# Tuning a nanobody against a carboxymuconolactone decarboxylase-like protein

The target is a carboxymuconolactone decarboxylase-like domain-containing protein from Pseudomonadota: MTYLNPPDASTLDEVKDELAFVAMAMGFEANSMKIMAHRPGILRGFLGLMAPVIGPDAVLDAGLRQMVAHIASAAAGCRYCQAHTAHGADHAGVSRDKIEALWTYADSPLFSDAERAALHLAQAAGSVPNQTEASHFEAVKAHFSEPEIVEIVAVISAFGFLNRWNDTFATSLEDSPLAFAEASLSSAGWTAGKHG

The starting binder is a nanobody: QVQLQESGGGLVQAGGSLRLSCAASGSSSSIWFMGWYRQAPGKQRELVAHSSYDGITNYADSVKGRFTISRDNAKNTVYLQMNSLKPEDTAVYYCNAITYTPRGTLEHYWGQGTQVTVSS

Here is the predicted structure of the unmutated complex.
Amino acid sequence: MTYLNPPDASTLDEVKDELAFVAMAMGFEANSMKIMAHRPGILRGFLGLMAPVIGPDAVLDAGLRQMVAHIASAAAGCRYCQAHTAHGADHAGVSRDKIEALWTYADSPLFSDAERAALHLAQAAGSVPNQTEASHFEAVKAHFSEPEIVEIVAVISAFGFLNRWNDTFATSLEDSPLAFAEASLSSAGWTAGKHG
Amino acid sequence: QVQLQESGGGLVQAGGSLRLSCAASGSSSSIWFMGWYRQAPGKQRELVAHSSYDGITNYADSVKGRFTISRDNAKNTVYLQMNSLKPEDTAVYYCNAITYTPRGTLEHYWGQGTQVTVSS
């Protein structure tokens, strides 16, 4: 149960275009954005950051982007963002087998060396305290361009904001990502926790 | 700025088909969605269909199963295949593009519209 109610209908109406944009992009209305809508300027600023990270101009592979976000969110302990990013990875065409193996990416043959390097960076960067070292960047530089590396870190950072946001408010999981996470992540130990 | 040019409208008998196309030109980077809205006389403009840059489609209930949207990102062009047309589909059809600019603003761009008239 979310610790703060979304704003009243008149406030939601002020940002209806932004909320509709998110719903069109995700396939469902995001509860995190409804809470953020109490402050329209914060919502608009966050979308202004997030849009170039995940939008049509992004250069990082969309499936890898979602897996990076998932591993960073797992390292940070955010069960809400784990569900959303697993759901997003499926949407981006990542196979169910790969999504189910994400938490064992280091040893699974389903992941390429490039993917392992990015996910290793994501795990280190999402950890508290931060565990990144120069060797993580040596590994990603072997596989990715500088713009792609910037996007990897931008995704991790944007989800760092969302991890803290959603864990602080105990944002309720939406039906679609909840159902997907129950089906695809529960065997690896995922639960909705306070987001259920 | 994004400029949109529709084509393919016209007069068709009920049960017939039409294909609309819309080409985007100008500063077309960061186009998240392209799609179609329609407006019948005396009514509000309503969504018909939209397609995201990565292939997610959405349709109004009234056209689901009869209309198909497709998008060619290389040409910045969206198409609407309209089958089994009904007199109720008579309207001006507007192409729409939705961008999220580097300035962080959500913007809608509209074509001038193309008339579709379905006779009984």

The target's site is mostly helical. It takes in a stretch from Asp17 to Met26, another from Arg44 to Ile54, the Gly55–Pro56–Asp57 loop, and His91. Every structure and binding outcome here is computed, not measured.

Numbering runs sequentially along each chain, without an antibody scheme. Mutated residues belong to the nanobody, and the residues they touch belong to the target. Each mutant is built from, and compared with, the best design so far.

1. Tyr53 in CDR2 lies against Gly55 and Pro56 and hydrogen-bonds to the Ile54 backbone, while Gly104 in CDR3 grazes Gly48. Would you expect Y53S+G104L to destabilise the complex? Result: yes, it is predicted to be less stable. Ser53 reaches only Pro56, and Leu104 finds no lasting partner. Losing the ring's cover over the target loop may hurt, though either mutation could be responsible.

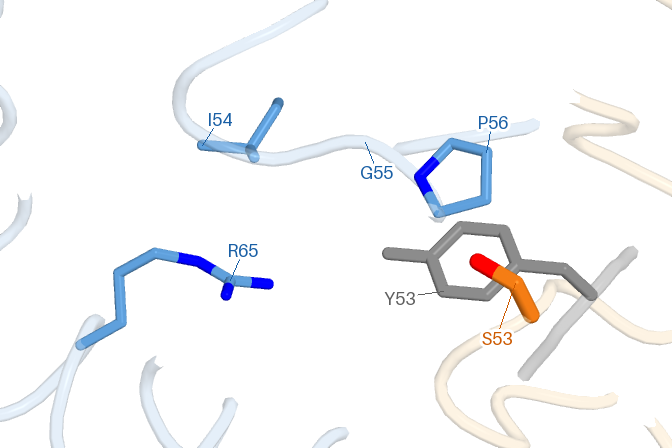
Y53S beside target Ile54, Gly55 and Pro56, with the old side chain gray, the new one orange and target residues blue. The close-ups each come from a single predicted structure, whose polar contacts are dashed; the description keeps to bonds found in a majority of the models.

2. Ile56 in CDR2 rests on His91, and Leu106 in CDR3 on Asp17 and Phe21. Would I56P+L106S bind any differently? Result: no, predicted binding is essentially unchanged. Pro56 of the binder loses His91, and Ser106 keeps only Phe21, so the lost contacts seem to contribute little.

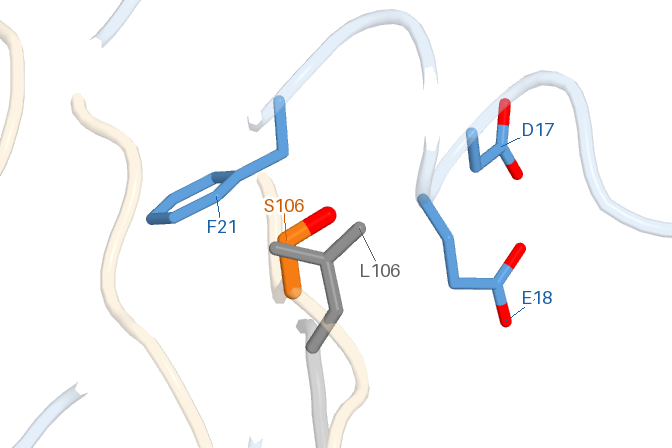
L106S with target Asp17, Glu18 and Phe21.

3. His50 in CDR2 touches Met24, and Gly104 skims Gly48. True or false: H50I+G104Q binds about as well as the best design so far? Result: true, by prediction. Ile50 still meets Met24, while Gln104 makes no persistent contact. The methionine appears content with either neighbour.

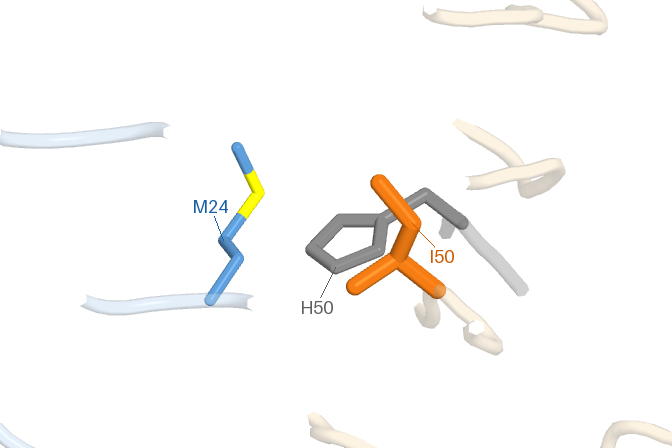
H50I next to target Met24.

4. Phe33 in CDR1 covers Phe21, Met24 and Ala25, Tyr100 in CDR3 covers Phe21, Leu47 and Ala51, and Gly104 sits near Gly48. Does F33Y+Y100M+G104S hold on as well as before? Result: no, the modelled hold is weaker. Met100 keeps the same partners. Tyr33 hydrogen-bonds to the backbone of Phe21 and Ala25, and Ser104 to that of Arg44 and Gly48. These bonds may not repay the cost of stripping water from the new hydroxyls.

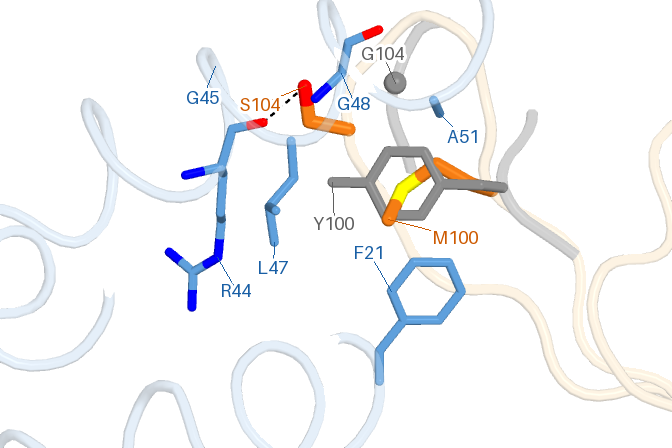
Y100M and G104S with target Phe21, Arg44, Leu47, Gly48 and Ala51.

5. Phe33 sits on Phe21, Met24 and Ala25, and Tyr53 on the Gly55–Pro56 loop, bonded to Ile54. Should F33V+Y53F destabilise the complex? Result: no, it is predicted to be stabilised, and both mutations carry forward. Val33 touches only Met24, and Phe53 keeps the loop contact without the hydrogen bond. The contacts alone don't explain the gain, but the tyrosine hydroxyl looks dispensable.

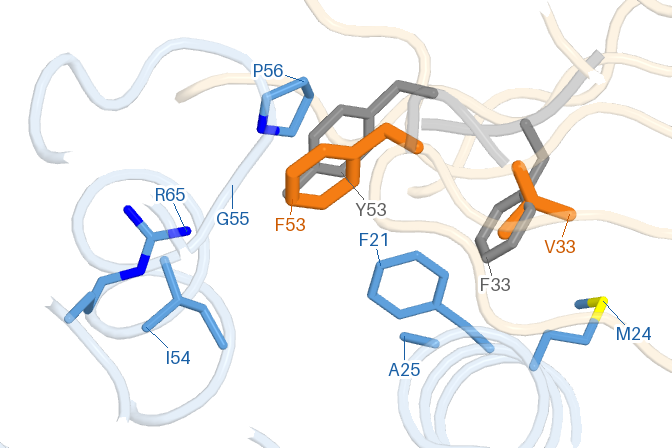
F33V and Y53F with target Phe21, Met24, Ala25, Ile54, Gly55 and Pro56.

6. Trp32 in CDR1 spans Phe21, Ala25, Ala51 and Ile54 through Pro56, while Asp54 in CDR2 brushes Ala25 and His91. Would W32V+D54Q change binding? Result: no, computed binding is much the same. Val32 retains just Phe21 and Pro56, and Gln54 lightly meets Ala62, Arg65 and His91. Why shedding so much contact costs so little is unclear.

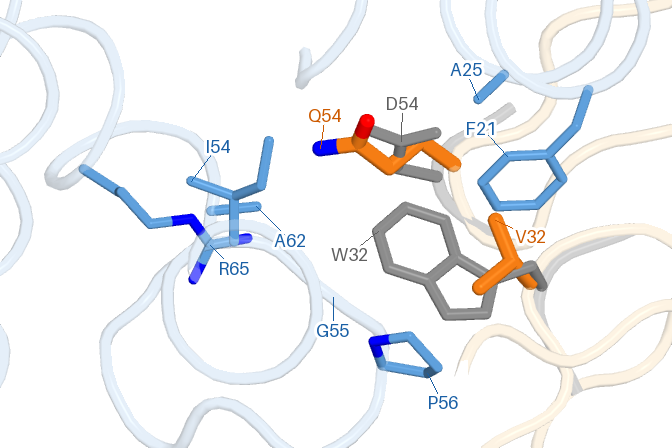
W32V and D54Q with target Phe21, Ala25, Pro56, Ala62 and Arg65.

7. In CDR2, Ser52 grazes Met24 and Ala25, and Asp54 grazes Ala25 and His91. True or false: S52P+D54L binds about equally well? Result: false, it is predicted to bind far worse. Pro52 presses on Ala25, Leu54 makes only glancing contacts, and the binder's Gly55 gains a backbone hydrogen bond to Ala25. But binder Ile56, Ile98 and Leu106 lose target Met26, Phe21 and Asp17, respectively. Proline may reshape CDR2 and shift the whole fit.

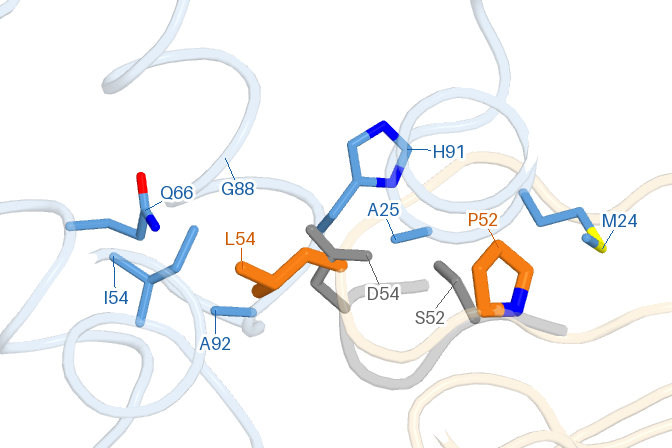
S52P and D54L near target Met24, Ala25 and His91, with the old binder laid onto the new pose.

8. Ile98 in CDR3 nestles against Phe21 and Met24, and Leu106 against Asp17 and Phe21. Does I98W+L106S keep its grip? Result: no, the predicted grip is weaker. Trp98 adds Ala20, while Ser106 drifts out of contact. L106S was tolerated in mutant 2, so tryptophan's bulk is the likelier cause, although the background differs.

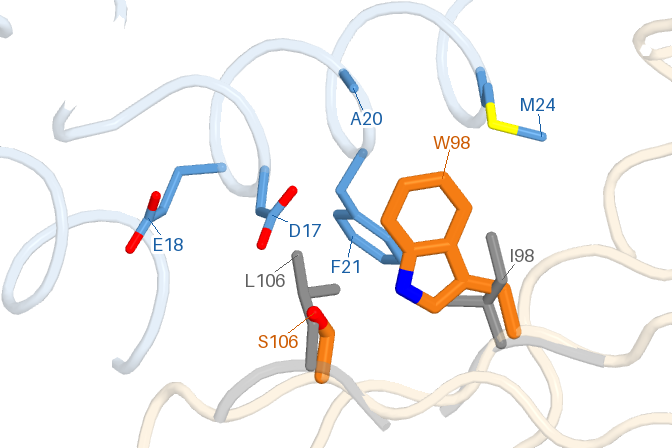
I98W and L106S with target Asp17, Ala20, Phe21 and Met24.

9. Trp32 bridges Phe21 and the Gly55–Pro56 loop, Phe53 lies on that loop, and Leu106 meets Asp17 and Phe21. Would you expect W32Y+F53Y+L106Y to destabilise the complex? Result: yes, the prediction is far worse. The mutant cannot be placed on the target with confidence, so its contacts offer no explanation and no one tyrosine can be blamed.

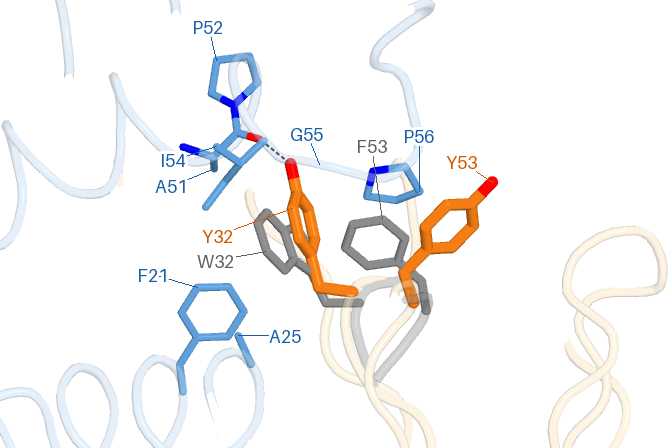
W32Y and F53Y with target Phe21, Ala25, Ala51 and Ile54 through Pro56.

10. In CDR1, Ser30 brushes Pro56 and Asp57, and Val33 touches Met24. Would S30G+V33I bind any differently? Result: yes, it is predicted to bind more strongly, and becomes the best design so far. Gly30 hydrogen-bonds to Asp57 through its backbone, and Ile33 reaches Phe21 as well as Met24. Glycine's flexibility and isoleucine's extra carbon could each improve the fit.

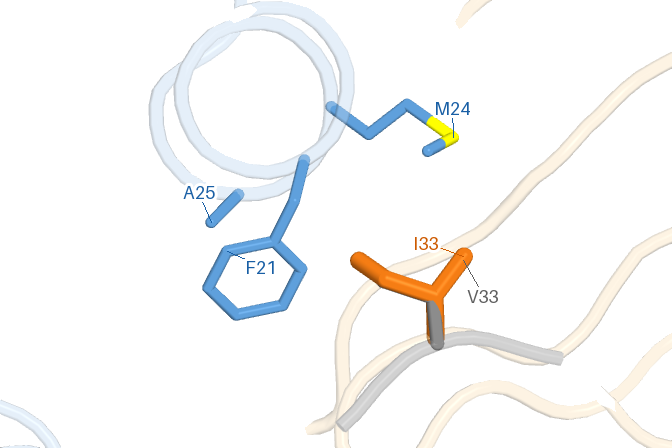
V33I with target Phe21, Met24 and Ala25.

11. Trp32 stretches from Phe21 to Pro56, Ser52 skims Ala25, and Ile98 meets Phe21 and Met24. True or false: W32L+S52V+I98P binds about equally well? Result: false, computed binding is far worse. Leu32 keeps only Phe21 and Pro56, and Pro98 loses Met24. Val52 and binder Ile33 settle against Ala25, but binder Phe53 leaves target Gly55. Since valine was tolerated at 32, suspicion falls more on crowding at 52 or proline's backbone constraint at 98.

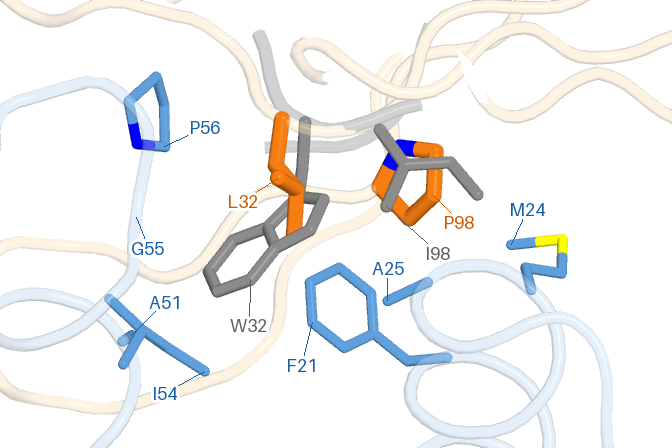
W32L and I98P with target Phe21, Met24, Ala51 and Pro56.

12. Asp54 grazes His91 and Ala92, Tyr100 covers Phe21, Leu47 and Ala51, and His108 in CDR3 has no regular partner. Does D54N+Y100L+H108Y hold on as well as before? Result: yes, and even better by prediction, so all three carry forward. Leu100 keeps the same partners, Asn54 brushes Ala25 and His91, and Tyr108 just reaches Asp17. Leucine may suit this greasy patch, and removing a negative charge may help, but neither effect is isolated.

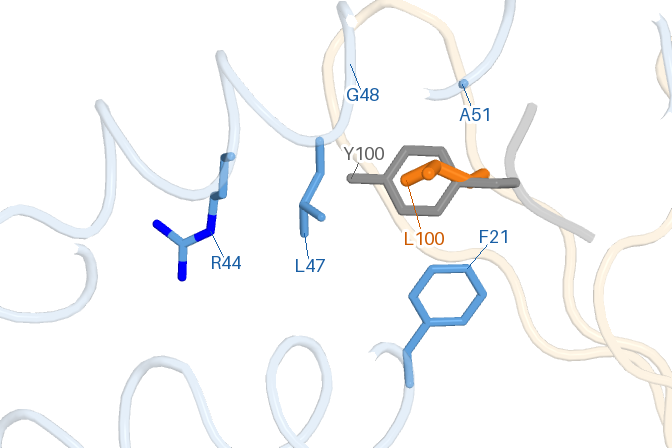
Y100L with target Phe21, Leu47 and Ala51.

13. Gly104 skims Arg44, Leu47 and Gly48, while Leu106 lies along Asp17, Glu18 and Phe21. Should G104L+L106Y destabilise the complex? Result: yes, a large loss of stability is predicted. Leu104 now presses on its neighbours, Tyr106 gives up Asp17, and binder Ile56 gains Ala25. Meanwhile binder Trp32, Ile33 and Leu100 lose target Ile54, Phe21 and Leu47, respectively. The added bulk may prop the interface open.

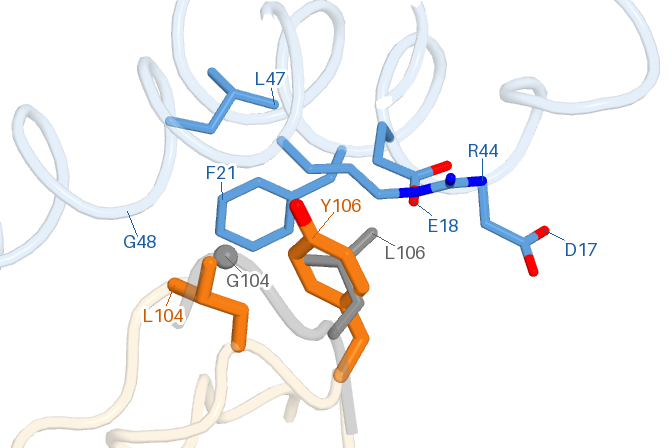
G104L and L106Y with target Asp17, Glu18, Phe21, Arg44, Leu47 and Gly48.

14. Ile33 sits on Phe21, Met24 and Ala25, and Leu100 on Phe21, Leu47 and Ala51. Would I33E+L100N change binding? Result: yes, it is predicted to be far weaker. Asn100 retains only Ala51. Glu33 stays against Phe21 and Met24 and hydrogen-bonds to the Ala25 backbone, while binder Ser52 bonds to the Met24 backbone. Burying charged and polar groups on this hydrophobic surface probably costs more than those bonds return.

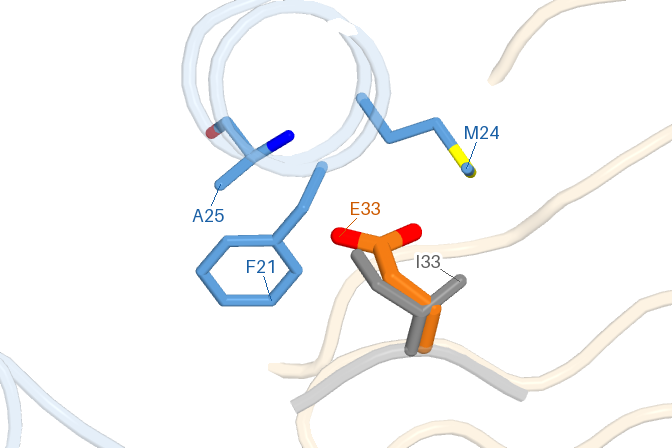
I33E with target Phe21, Met24 and Ala25.

15. Phe53 covers Gly55 and Pro56, and Ile98 meets Phe21 and Met24. True or false: F53Y+I98L binds about equally well? Result: false, modelled binding is worse. Tyr53 restores the hydrogen bond to Ile54, but Leu98 only grazes its partners and binder Leu106 loses Glu18. Isoleucine's branching may fit better at 98, though the hydroxyl could share the blame.

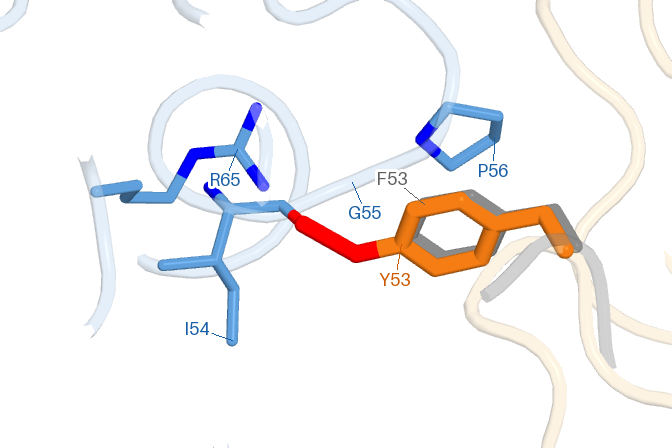
F53Y with target Ile54, Gly55 and Pro56.

16. Phe53 rests on Gly55 and Pro56, Ile98 on Phe21 and Met24, and Leu100 on Phe21, Leu47 and Ala51. Does F53L+I98P+L100F keep its grip? Result: no, it is predicted to hold less well. Leu53 loses Gly55 and Pro98 loses Met24. Those losses seem to outweigh Phe100 adding Gly48, and binder Tyr108 leaning on Asp17 and bonding to its backbone.

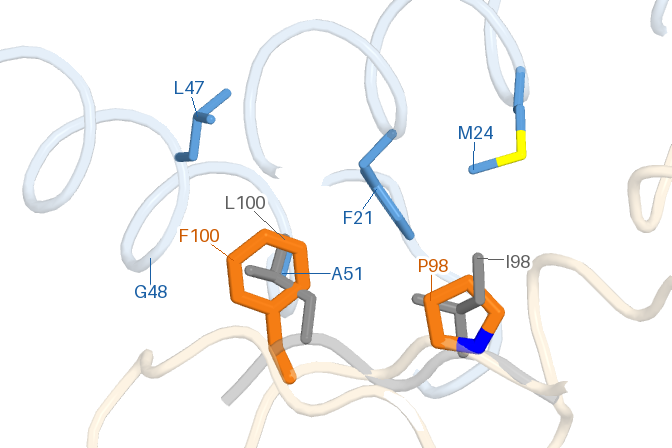
I98P and L100F with target Phe21, Met24, Leu47, Gly48 and Ala51.

17. Gly30 hydrogen-bonds to Asp57, Phe53 covers Gly55 and Pro56, and Tyr108 brushes Asp17. Would you expect G30N+F53Q+Y108N to destabilise the complex? Result: yes, it is predicted to be far less stable. Asn30 loses the bond, Gln53 only skims Pro56, Asn108 falls out of contact, and binder Trp32 leaves Ala25. A flexible amide is probably a poor substitute for a flat ring on the target loop.

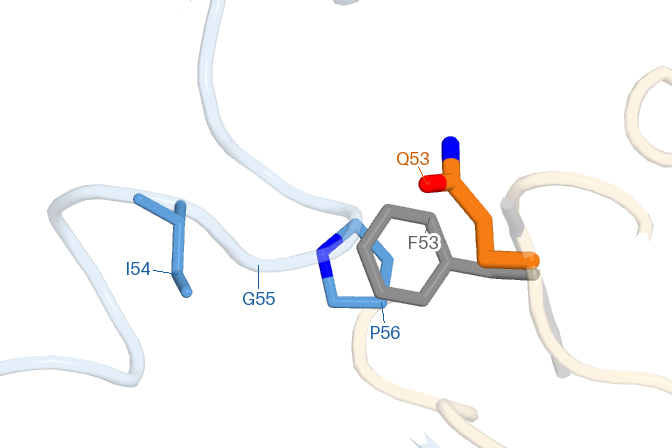
F53Q with target Ile54, Gly55 and Pro56.

The best design overall is mutant 12, which differs from the start by S30G+F33I+Y53F+D54N+Y100L+H108Y. It is predicted to bind far better than the starting nanobody, with a confidently modelled interface.

Its sequence is: QVQLQESGGGLVQAGGSLRLSCAASGSSSGIWIMGWYRQAPGKQRELVAHSSFNGITNYADSVKGRFTISRDNAKNTVYLQMNSLKPEDTAVYYCNAITLTPRGTLEYYWGQGTQVTVSS

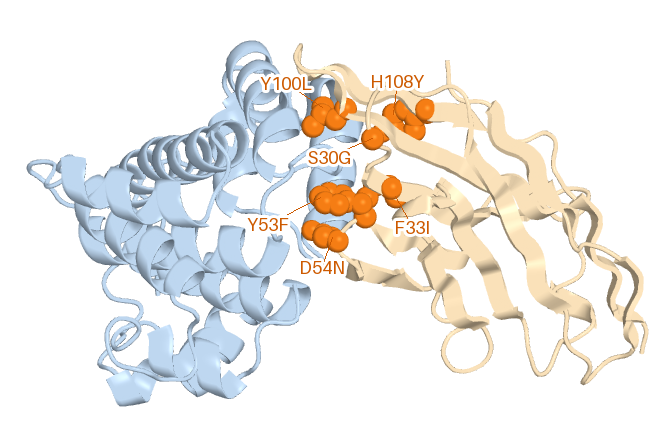
The whole final complex, with the target pale blue, the binder pale orange and side chains that differ from the start as orange spheres.

So what does this target want? The mutations came in groups, which makes any single preference an inference, but the predictions favor a close hydrophobic fit around its Phe21. Mid-sized aliphatic side chains suit that job: binder Ile33 and Ile98 against Phe21 and Met24, and Leu100 against Phe21, Leu47 and Ala51. At the target's loop, they favor Phe53 over Gly55 and Pro56, with Gly30 offering its backbone to Asp57. Binder Trp32 links the two areas, although valine is tolerated there in one mutant, and binder positions 50 and 56 also look forgiving.

The predictions disfavor polar or charged side chains at binder positions 33 and 100, losing the ring at 53, replacing Ser52 with proline or valine, and swapping Ile98 for leucine, tryptophan or proline. Leucine at 104 and tyrosine at 106 are also best avoided. Extra hydrogen bonds to the target's backbone repeatedly accompany weaker predicted binding, so they are no reason to give up a good nonpolar fit.